# Antibody edits against a Clostridium DNA repair polymerase

Target, from a Clostridium nucleotidyltransferase/DNA polymerase involved in DNA repair: MLSIREVINMNIDFKICDILEKKVMTTTGEEQEIWIKKFDIFTNRNLFKQFNLKDKLEEVENIKKEVLKIVQ

Starting antibody Fv: VH: QVQLQESGPGLVKPSETLSLTCTVSGYSITGPYAVNWIRQPFGKGLEWMGYILPLGFTKFNPSLKNRVTISRDTSKNQFSLKLSSVTAADTAVYYCARQEYLSRLEYWGQGTTVTVSS VL: DIQMTQSPSSLSASVGDRVTITCRASQDIDGNLNWYQQKPGKAPKLLIYYASNLQSGVPSRFSGSGSGTDYTFTISSLQPEDIATYFCQQYSLRGSTFGGGTKLEIK

Here is the predicted structure of the unmutated complex.
Amino acid sequence: MLSIREVINMNIDFKICDILEKKVMTTTGEEQEIWIKKFDIFTNRNLFKQFNLKDKLEEVENIKKEVLKIVQ
Amino acid sequence: QVQLQESGPGLVKPSETLSLTCTVSGYSITGPYAVNWIRQPFGKGLEWMGYILPLGFTKFNPSLKNRVTISRDTSKNQFSLKLSSVTAADTAVYYCARQEYLSRLEYWGQGTTVTVSS
Amino acid sequence: DIQMTQSPSSLSASVGDRVTITCRASQDIDGNLNWYQQKPGKAPKLLIYYASNLQSGVPSRFSGSGSGTDYTFTISSLQPEDIATYFCQQYSLRGSTFGGGTKLEIK
């Protein structure tokens, strides 16, 4: 059974995935490739957590911060 | 449990459109999972055909991109594959598979055979 | 477009042998590579993900290694039930590519 905090974190991650997908859908060329790369990295976040890959997790956090700025 | 099941006609005539359905259960198709279509000609290797993401973004294998459409119907928990202008070279087993964490294909359907013949 | 070159295309080995299969990518794929086992008439089964990580329920005799463009799949001691075809897969949101496969037989 998930805690309330775990449900909140899952919702935030789904929101970030939606924003990343929207960026991929609405951009073209070089900009789209940049967003695809960021989305690839973010979608692997659970693997990076599972294997405690600190540099990859930092990259995930930077992407999360960037995406959350967009919705402000 | 996550389950995927392919269905559709087993025989398709040359030049027509192959149309398959993947029915899913055990997860929300609006969640952050990609569904992929993969095919395998008899006795040959696996060929990735494309995927669809939760909001509808699709990406296709460049060798097939002009002939492939992937779509979904969230009300039916279904994904669809259409492959136009088929030839005998499109005879294969067709799989749908869910991309777990968008990195690995952990859940596969059992596959459905499509034969393209007169 | 990333091409995956898998070798060998077929391999014959004895029970107990160490088996090695390789995949080479046309460009750096940063460990985004999976290994699958496929038995006749069945869908592929995931064995190794993210180059080196064993999928739950997969025997420890299976392993993967590599980085950059070069990846290796190993069976440390071949068992009779390991007769199958093995595939590598590069994955990304740009698209995915499977290696050509390695048919493994017992001598």
């Amino acid at each position: 059974m998930l805690s309330i905090r775990e449900v909140i974190n899952m919702n935030i991650d789904f929101k970030i995935c939606d924003i990343l997908e929207k960026k991929v859908m609405t951009t073209t060329g070089e900009e789209q490739e940049i967003w695809i790369k960021k989305f690839d990295i973010f979608t692997n976040r659970n693997l990076f957590k599972q294997f405690n890959l600190k540099d990859k997790l930092e990259e995930v956090e930077n992407i999360k911060k960037e995406v959350l700025k967009i919705v402000q | 449990q996550v389950q995927l099941q392919e269905s559709g006609p087993g025989l398709v005539k040359p030049s027509e459109t192959l149309s398959l359905t993947c029915t899913v259960s055990g997860y929300s198709i609006t969640g952050p999972y990609a569904v992929n279509w993969i095919r395998q000609p008899f006795g040959k290797g696996l060929e990735w055909m494309g995927y669809i993401l939760p909001l509808g973004f699709t990406k296709f294998n460049p060798s097939l991109k002009n002939r492939v459409t992937i779509s979904r119907d969230t009300s039916k928990n279904q994904f669809s594959l259409k492959l136009s202008s088929v030839t005998a070279a499109d005879t294969a087993v067709y799989y749908c598979a869910r991309q777990e964490y968008l990195s690995r294909l952990e859940y596969w359907g059992q596959g459905t055979t499509v034969t393209v013949s007169s | 477009d990333i091409q995956m070159t898998q070798s060998p295309s077929s391999l014959s080995a004895s029970v107990g042998d160490r088996v090695t299969i390789t995949c080479r990518a046309s460009q750096d794929i940063d460990g985004n590579l999976n290994w699958y086992q496929q038995k006749p008439g069945k869908a592929p089964k995931l064995l190794i993900y993210y180059a080196s990580n064993l999928q739950s329920g997969v025997p420890s005799r299976f392993s993967g290694s590599g980085s950059g463009t070069d990846y290796t799949f190993t069976i440390s001691s071949l068992q009779p039930e390991d007769i199958a075809t093995y595939f590598c897969q590069q994955y990304s949101l740009r698209g995915s590519t499977f290696g050509g496969g390695t048919k493994l037989e017992i001598k």

The site is largely helical. Initially, the heavy-chain CDR-H2 loop sits around target E21, while light-chain residues reach target F39, D40, L47 and F51, among others. Numbering runs sequentially along each chain. All structures and binding effects here are computed, not measured. Each variant is compared with the baseline, the best design so far.

1. What happens when heavy-chain L55I joins light-chain N32S and Y49V? Predicted affinity falls. In CDR-H2, L55 packs against target D18, E21 and K22 and makes a backbone hydrogen bond to E21; isoleucine only grazes E21, and neighboring G56 loses its bond too. Light-chain S32 gives up a hydrogen bond to target N44, while V49 keeps target L47 and adds F51. The loosened hold on E21 may outweigh gains elsewhere, but no edit is isolated.

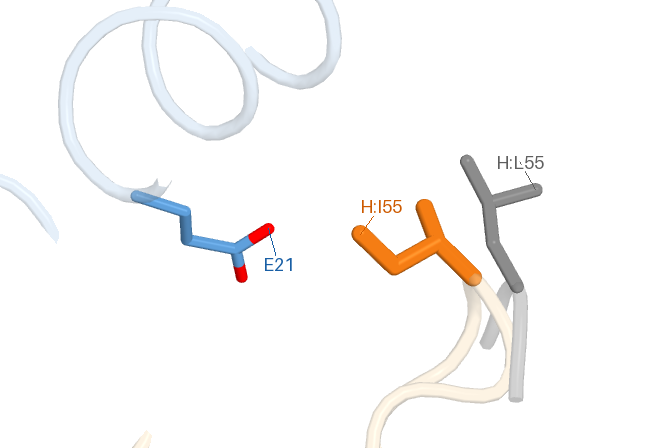
Heavy-chain L55I near target E21, with the old binder laid onto the new pose, the old side chain gray, the new one orange and target residues blue. These views use one predicted model apiece and draw its polar contacts as dashes; the text goes by what most predictions agree on, which may be fewer bonds.

2. How does heavy-chain K59R fare in CDR-H2? Predicted affinity rises. Lysine has no steady target contact, whereas arginine forms a salt bridge with target E33. Both are positive, so arginine's longer reach and broader charged group probably make the difference. This variant becomes the baseline.

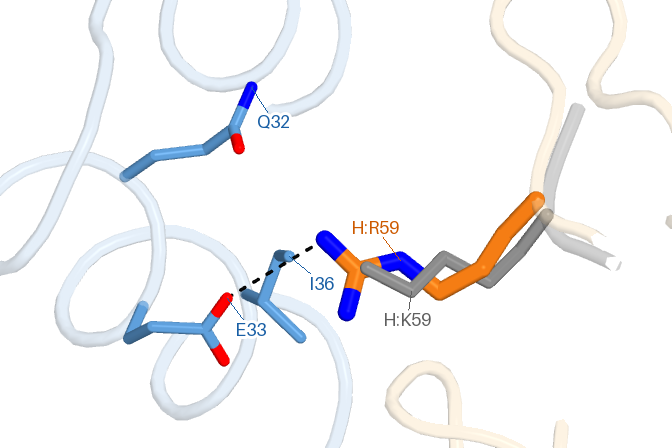
Heavy-chain K59R with target Q32, E33 and I36.

3. What follows from heavy-chain L55Q, F57L and S103V together? Predicted affinity falls sharply, and the antibody can no longer be placed reliably. In the baseline, L55 and F57 both grip target E21, F57 also covers target V24 and M25, and S103 brushes target N44 and L47. A polar glutamine and a smaller leucine plausibly undermine CDR-H2 packing, though the three effects cannot be separated.

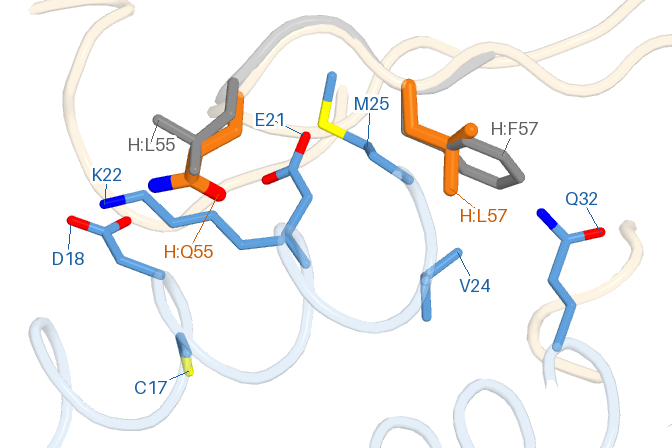
Heavy-chain L55Q and F57L laid onto the earlier pose, with target C17, D18, E21, K22, V24, M25 and Q32.

4. Where does pairing heavy-chain P54S with Y101K lead? To a steep fall in predicted affinity, with no dependable binding position. P54 only skims target E21, and Y101 skims target T43 and N46, so lost contacts explain little. Removing proline may loosen CDR-H2, or the added charge may suit CDR-H3 poorly.

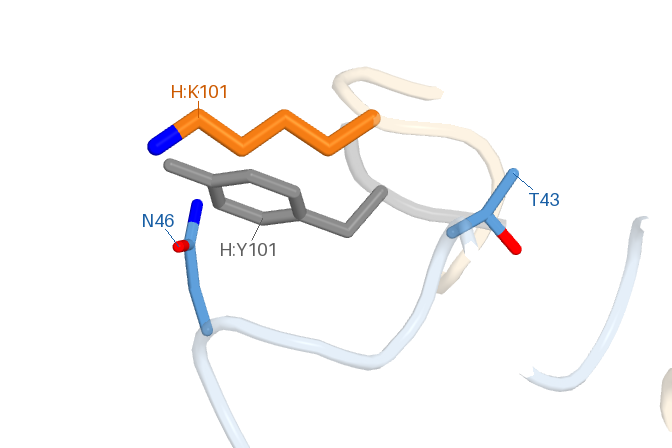
Heavy-chain Y101K with target T43 and N46.

5. Does heavy-chain G31S matter in CDR-H1? Predicted affinity holds about level. Neither glycine nor serine touches the target consistently, so the added hydroxyl seems to have nothing to engage. The baseline stays.

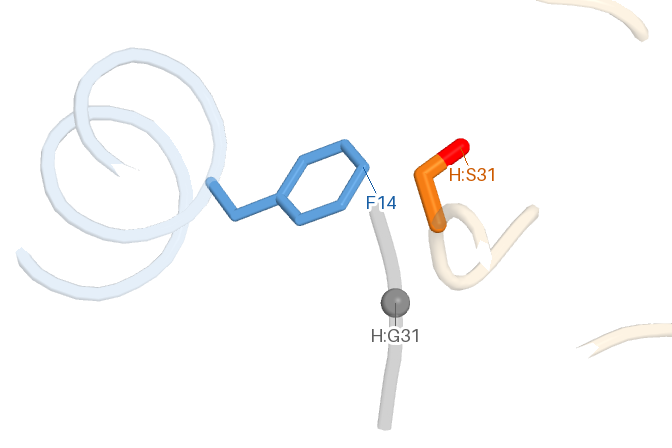
Heavy-chain G31S near target F14.

6. What do light-chain N32Q and Y91L do together? They raise predicted affinity. In CDR-L1, N32 by now only brushes target N44, while glutamine, one carbon longer, hydrogen-bonds to target D40. Light-chain position 91 lacks steady contact with either side chain. The new bond is a plausible cause, but an indirect effect of L91 remains possible. Both edits enter the baseline.

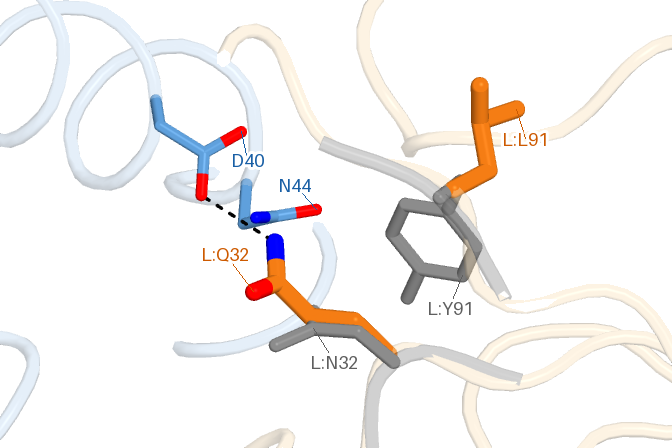
Light-chain N32Q and Y91L with target D40 and N44.

7. How does the heavy-chain trio L53M, Y101F and L102I compare? Predicted affinity falls. M53 still packs against target E21 and F39, I102 keeps target L47, and F101 retains target T43 while adding C17. These contacts do not explain the decline; even swaps among similar side chains may disturb the fit.

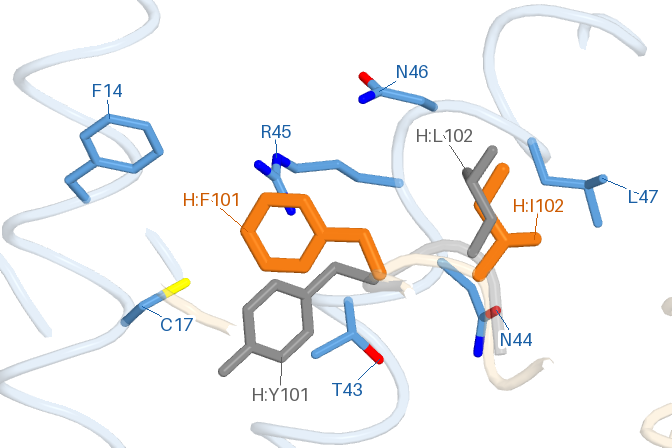
Heavy-chain Y101F and L102I with target F14, C17, T43, N44, R45, N46 and L47.

8. What is the effect of light-chain Y50K in CDR-L2? Predicted affinity falls a long way, and the modelled arrangement becomes uncertain. Tyrosine rests against target L47. Lysine replaces its broad ring with a flexible, charged chain, probably a poor partner for that hydrophobic surface.

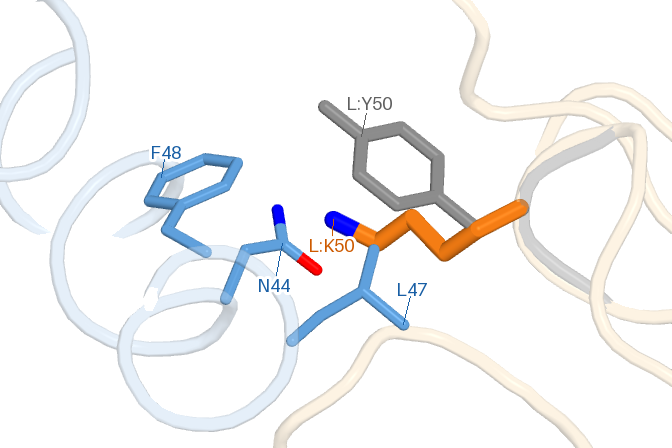
Light-chain Y50K laid onto the earlier pose, with target N44, L47 and F48.

9. What comes of heavy-chain F57W? A large fall in predicted affinity. Tryptophan keeps the backbone bond to target E21 and the packing on target E21, V24, M25 and Q32, but loses I36. Heavy-chain L102 also moves from target L47 to F39 and T43. The larger ring may fit this surface less well, although the contacts hardly account for so large a drop.

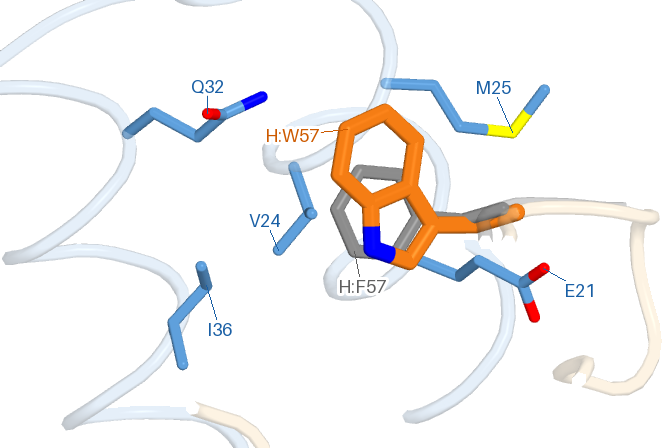
Heavy-chain F57W with target E21, V24, M25, Q32 and I36.

10. What about heavy-chain E106A with light-chain R94L? Predicted affinity is essentially unchanged. Heavy-chain position 106 has no steady contact either way. Light-chain R94, initially salt-bridged to target E33, only grazes E33 and I36 in this baseline; leucine packs against both and target K37. The extra contact brings no net gain, and neither edit is kept.

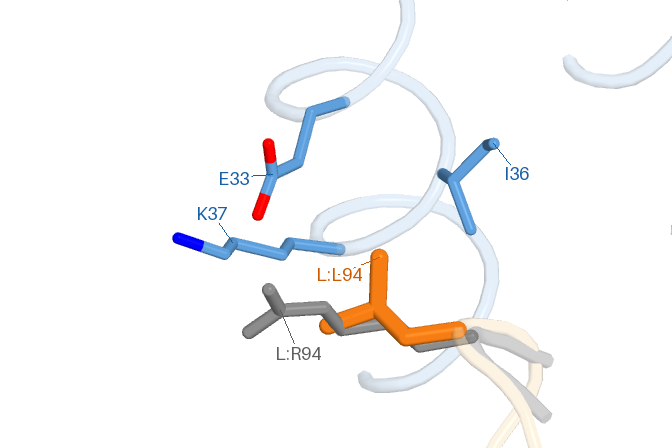
Light-chain R94L with target E33, I36 and K37.

11. How do heavy-chain I29V, G31S and S103T perform as a set? Predicted affinity rises. V29 and S31 make faint new contact with target F14, and V29 also with target L2 and M10. T103 trades serine's hydrogen bond to target N44 for light contact with T43, N44 and L47. Heavy-chain L102 shifts from target L47 to F39 and T43, and light-chain Y50 gains target F51. The interface may settle better overall, but no single edit can take the credit. All three carry forward.

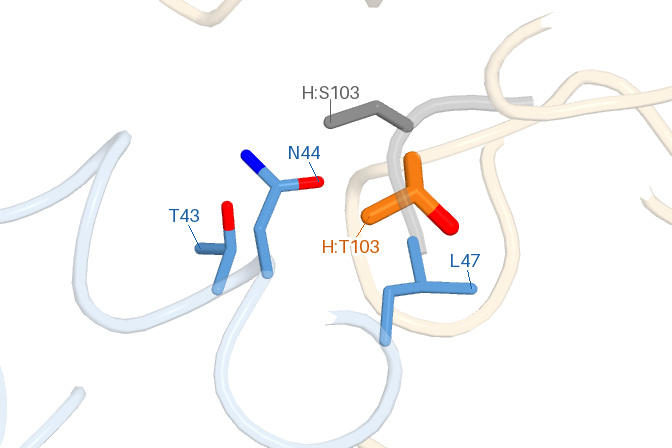
Heavy-chain S103T with target T43, N44 and L47.

12. What does heavy-chain Y101N change in CDR-H3? Very little in predicted affinity. Tyrosine and asparagine both just brush target T43, so the ring appears dispensable here. This suggests that losing it was not the main problem in variant 4. The baseline keeps tyrosine.

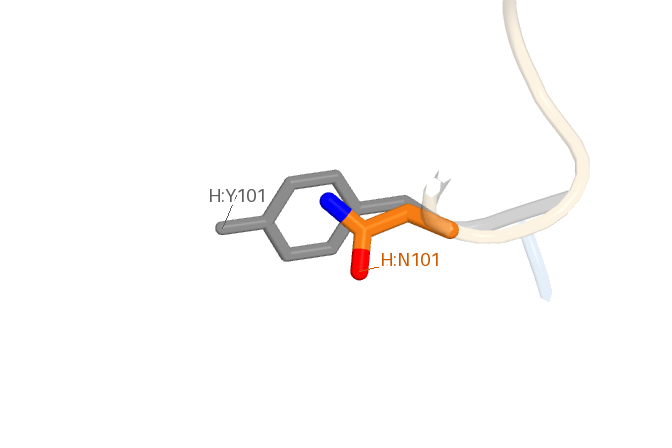
Heavy-chain Y101N, with no target residue close enough to draw.

13. How does light-chain L93D play out in CDR-L3? Predicted affinity falls heavily, leaving no trustworthy model of the complex. Leucine packs against target F39 and D40 and hydrogen-bonds to D40 through the backbone. Aspartate likely sacrifices that hydrophobic packing while putting one negative charge beside another.

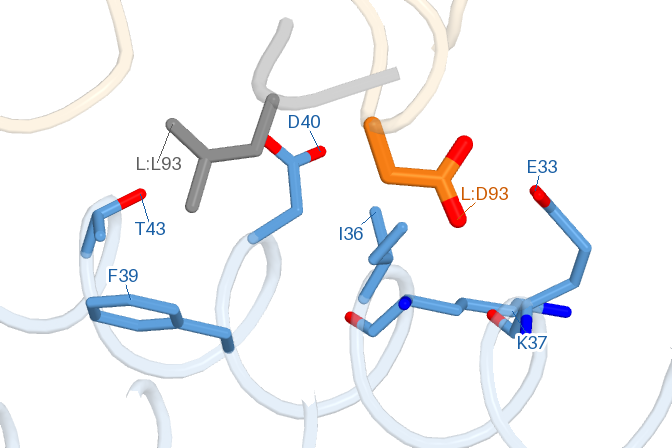
Light-chain L93D laid onto the earlier pose, with target E33, I36, K37, F39, D40 and T43.

14. Does heavy-chain V29L make a difference? Predicted affinity stays about the same. Valine's glancing contacts with target L2, M10 and F14 disappear with leucine, which suggests they contribute little. Valine remains.

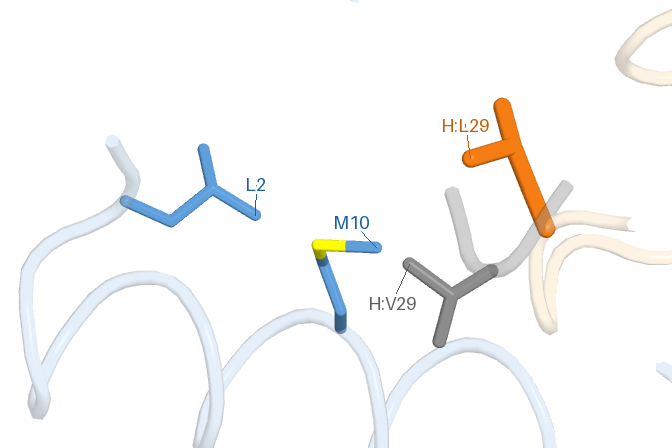
Heavy-chain V29L with target L2 and M10.

15. And heavy-chain T30I, next door? There is no clear change in predicted affinity. Threonine skims target M10 and F14, while isoleucine packs against M10. The hydrophobic pairing is reasonable but perhaps too peripheral to matter, and the baseline stands.

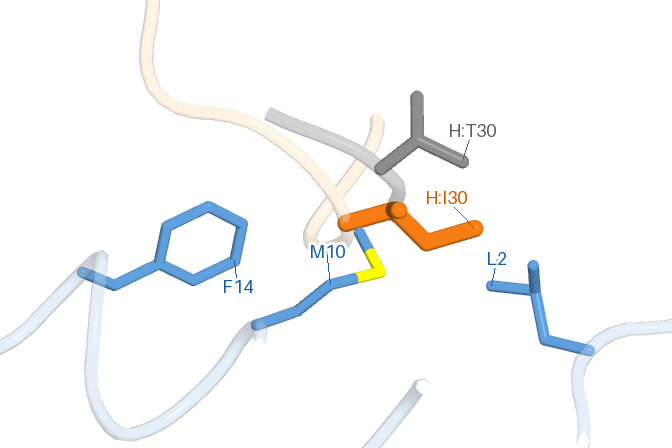
Heavy-chain T30I with target L2, M10 and F14.

16. What results from heavy-chain G56Y and T103H plus light-chain Y50S? Predicted affinity falls sharply, and the antibody's placement is unresolved. In the baseline, heavy-chain G56 makes a backbone bond to target E21, T103 lies lightly against target T43, N44 and L47, and light-chain Y50 covers target L47, F48 and F51. The two larger residues could crowd the interface, and serine could leave that hydrophobic patch bare; any of these might be responsible.

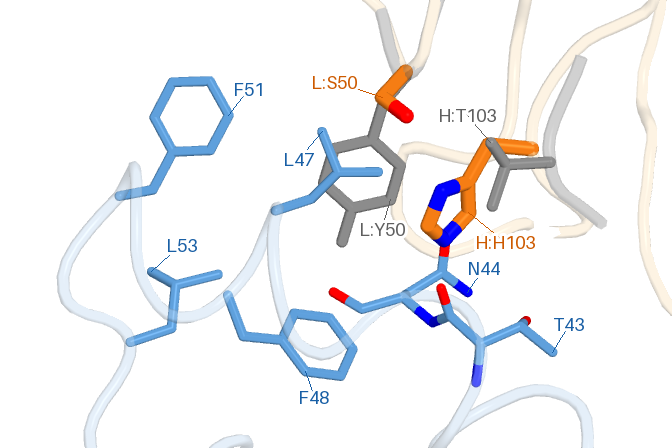
Heavy-chain T103H and light-chain Y50S laid onto the earlier pose, with target T43, N44, L47, F48, F51 and L53.

17. What does light-chain Y50W do? Predicted affinity barely moves. Tryptophan keeps target L47, exchanges F48 and F51 for N46, and hydrogen-bonds to target N44. Light-chain S52 gains a bond to target Q50, while light-chain Y49 loses target L47. Gains and losses seem to balance, and the contrast with lysine suggests a preference for an aromatic ring. Tyrosine stays.

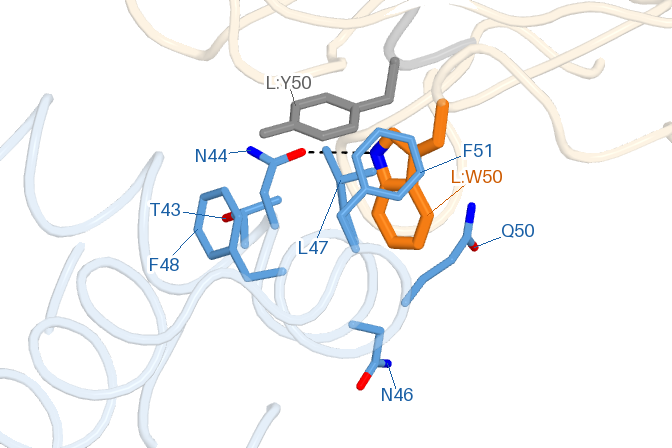
Light-chain Y50W with target T43, N44, N46, L47, F48, Q50 and F51.

The best design overall is variant 11, with a confidently modelled interface and predicted affinity far above the start. It carries heavy-chain I29V, G31S, K59R and S103T, and light-chain N32Q and Y91L.

Its sequence: VH: QVQLQESGPGLVKPSETLSLTCTVSGYSVTSPYAVNWIRQPFGKGLEWMGYILPLGFTRFNPSLKNRVTISRDTSKNQFSLKLSSVTAADTAVYYCARQEYLTRLEYWGQGTTVTVSS VL: DIQMTQSPSSLSASVGDRVTITCRASQDIDGQLNWYQQKPGKAPKLLIYYASNLQSGVPSRFSGSGSGTDYTFTISSLQPEDIATYFCQQLSLRGSTFGGGTKLEIK

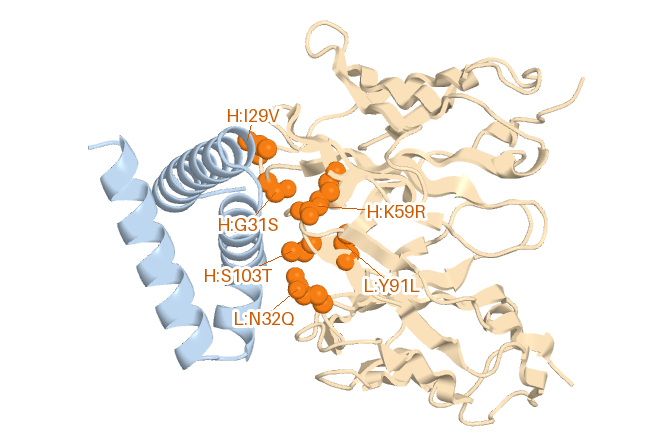
The final complex, with the target pale blue, the binder pale orange and side chains that differ from the start as orange spheres.

For this target, the predictions favor a close-fitting CDR-H2 around target E21, with backbone hydrogen bonds from heavy-chain L55, G56 and F57. Heavy-chain 57 does better with phenylalanine than tryptophan. Keeping heavy-chain L53, P54, L55 and G56 is prudent, though they were only changed alongside other edits.

They also favor hydrophobic cover for two target patches: light-chain L93 and heavy-chain L53 and L102 at target F39, and an aromatic at light-chain 50 over target L47. Acidic target residues suit long polar partners, namely arginine at heavy-chain 59 for E33 and, less certainly, glutamine at light-chain 32 for D40. Light-chain D30 pairs with target K56 but is untested.

Heavy-chain 29, 30, 31 and 101 tolerate the single edits tried, with no predicted gain. The clearest things to avoid are lysine at light-chain 50, aspartate at light-chain 93 and extra bulk at heavy-chain 57.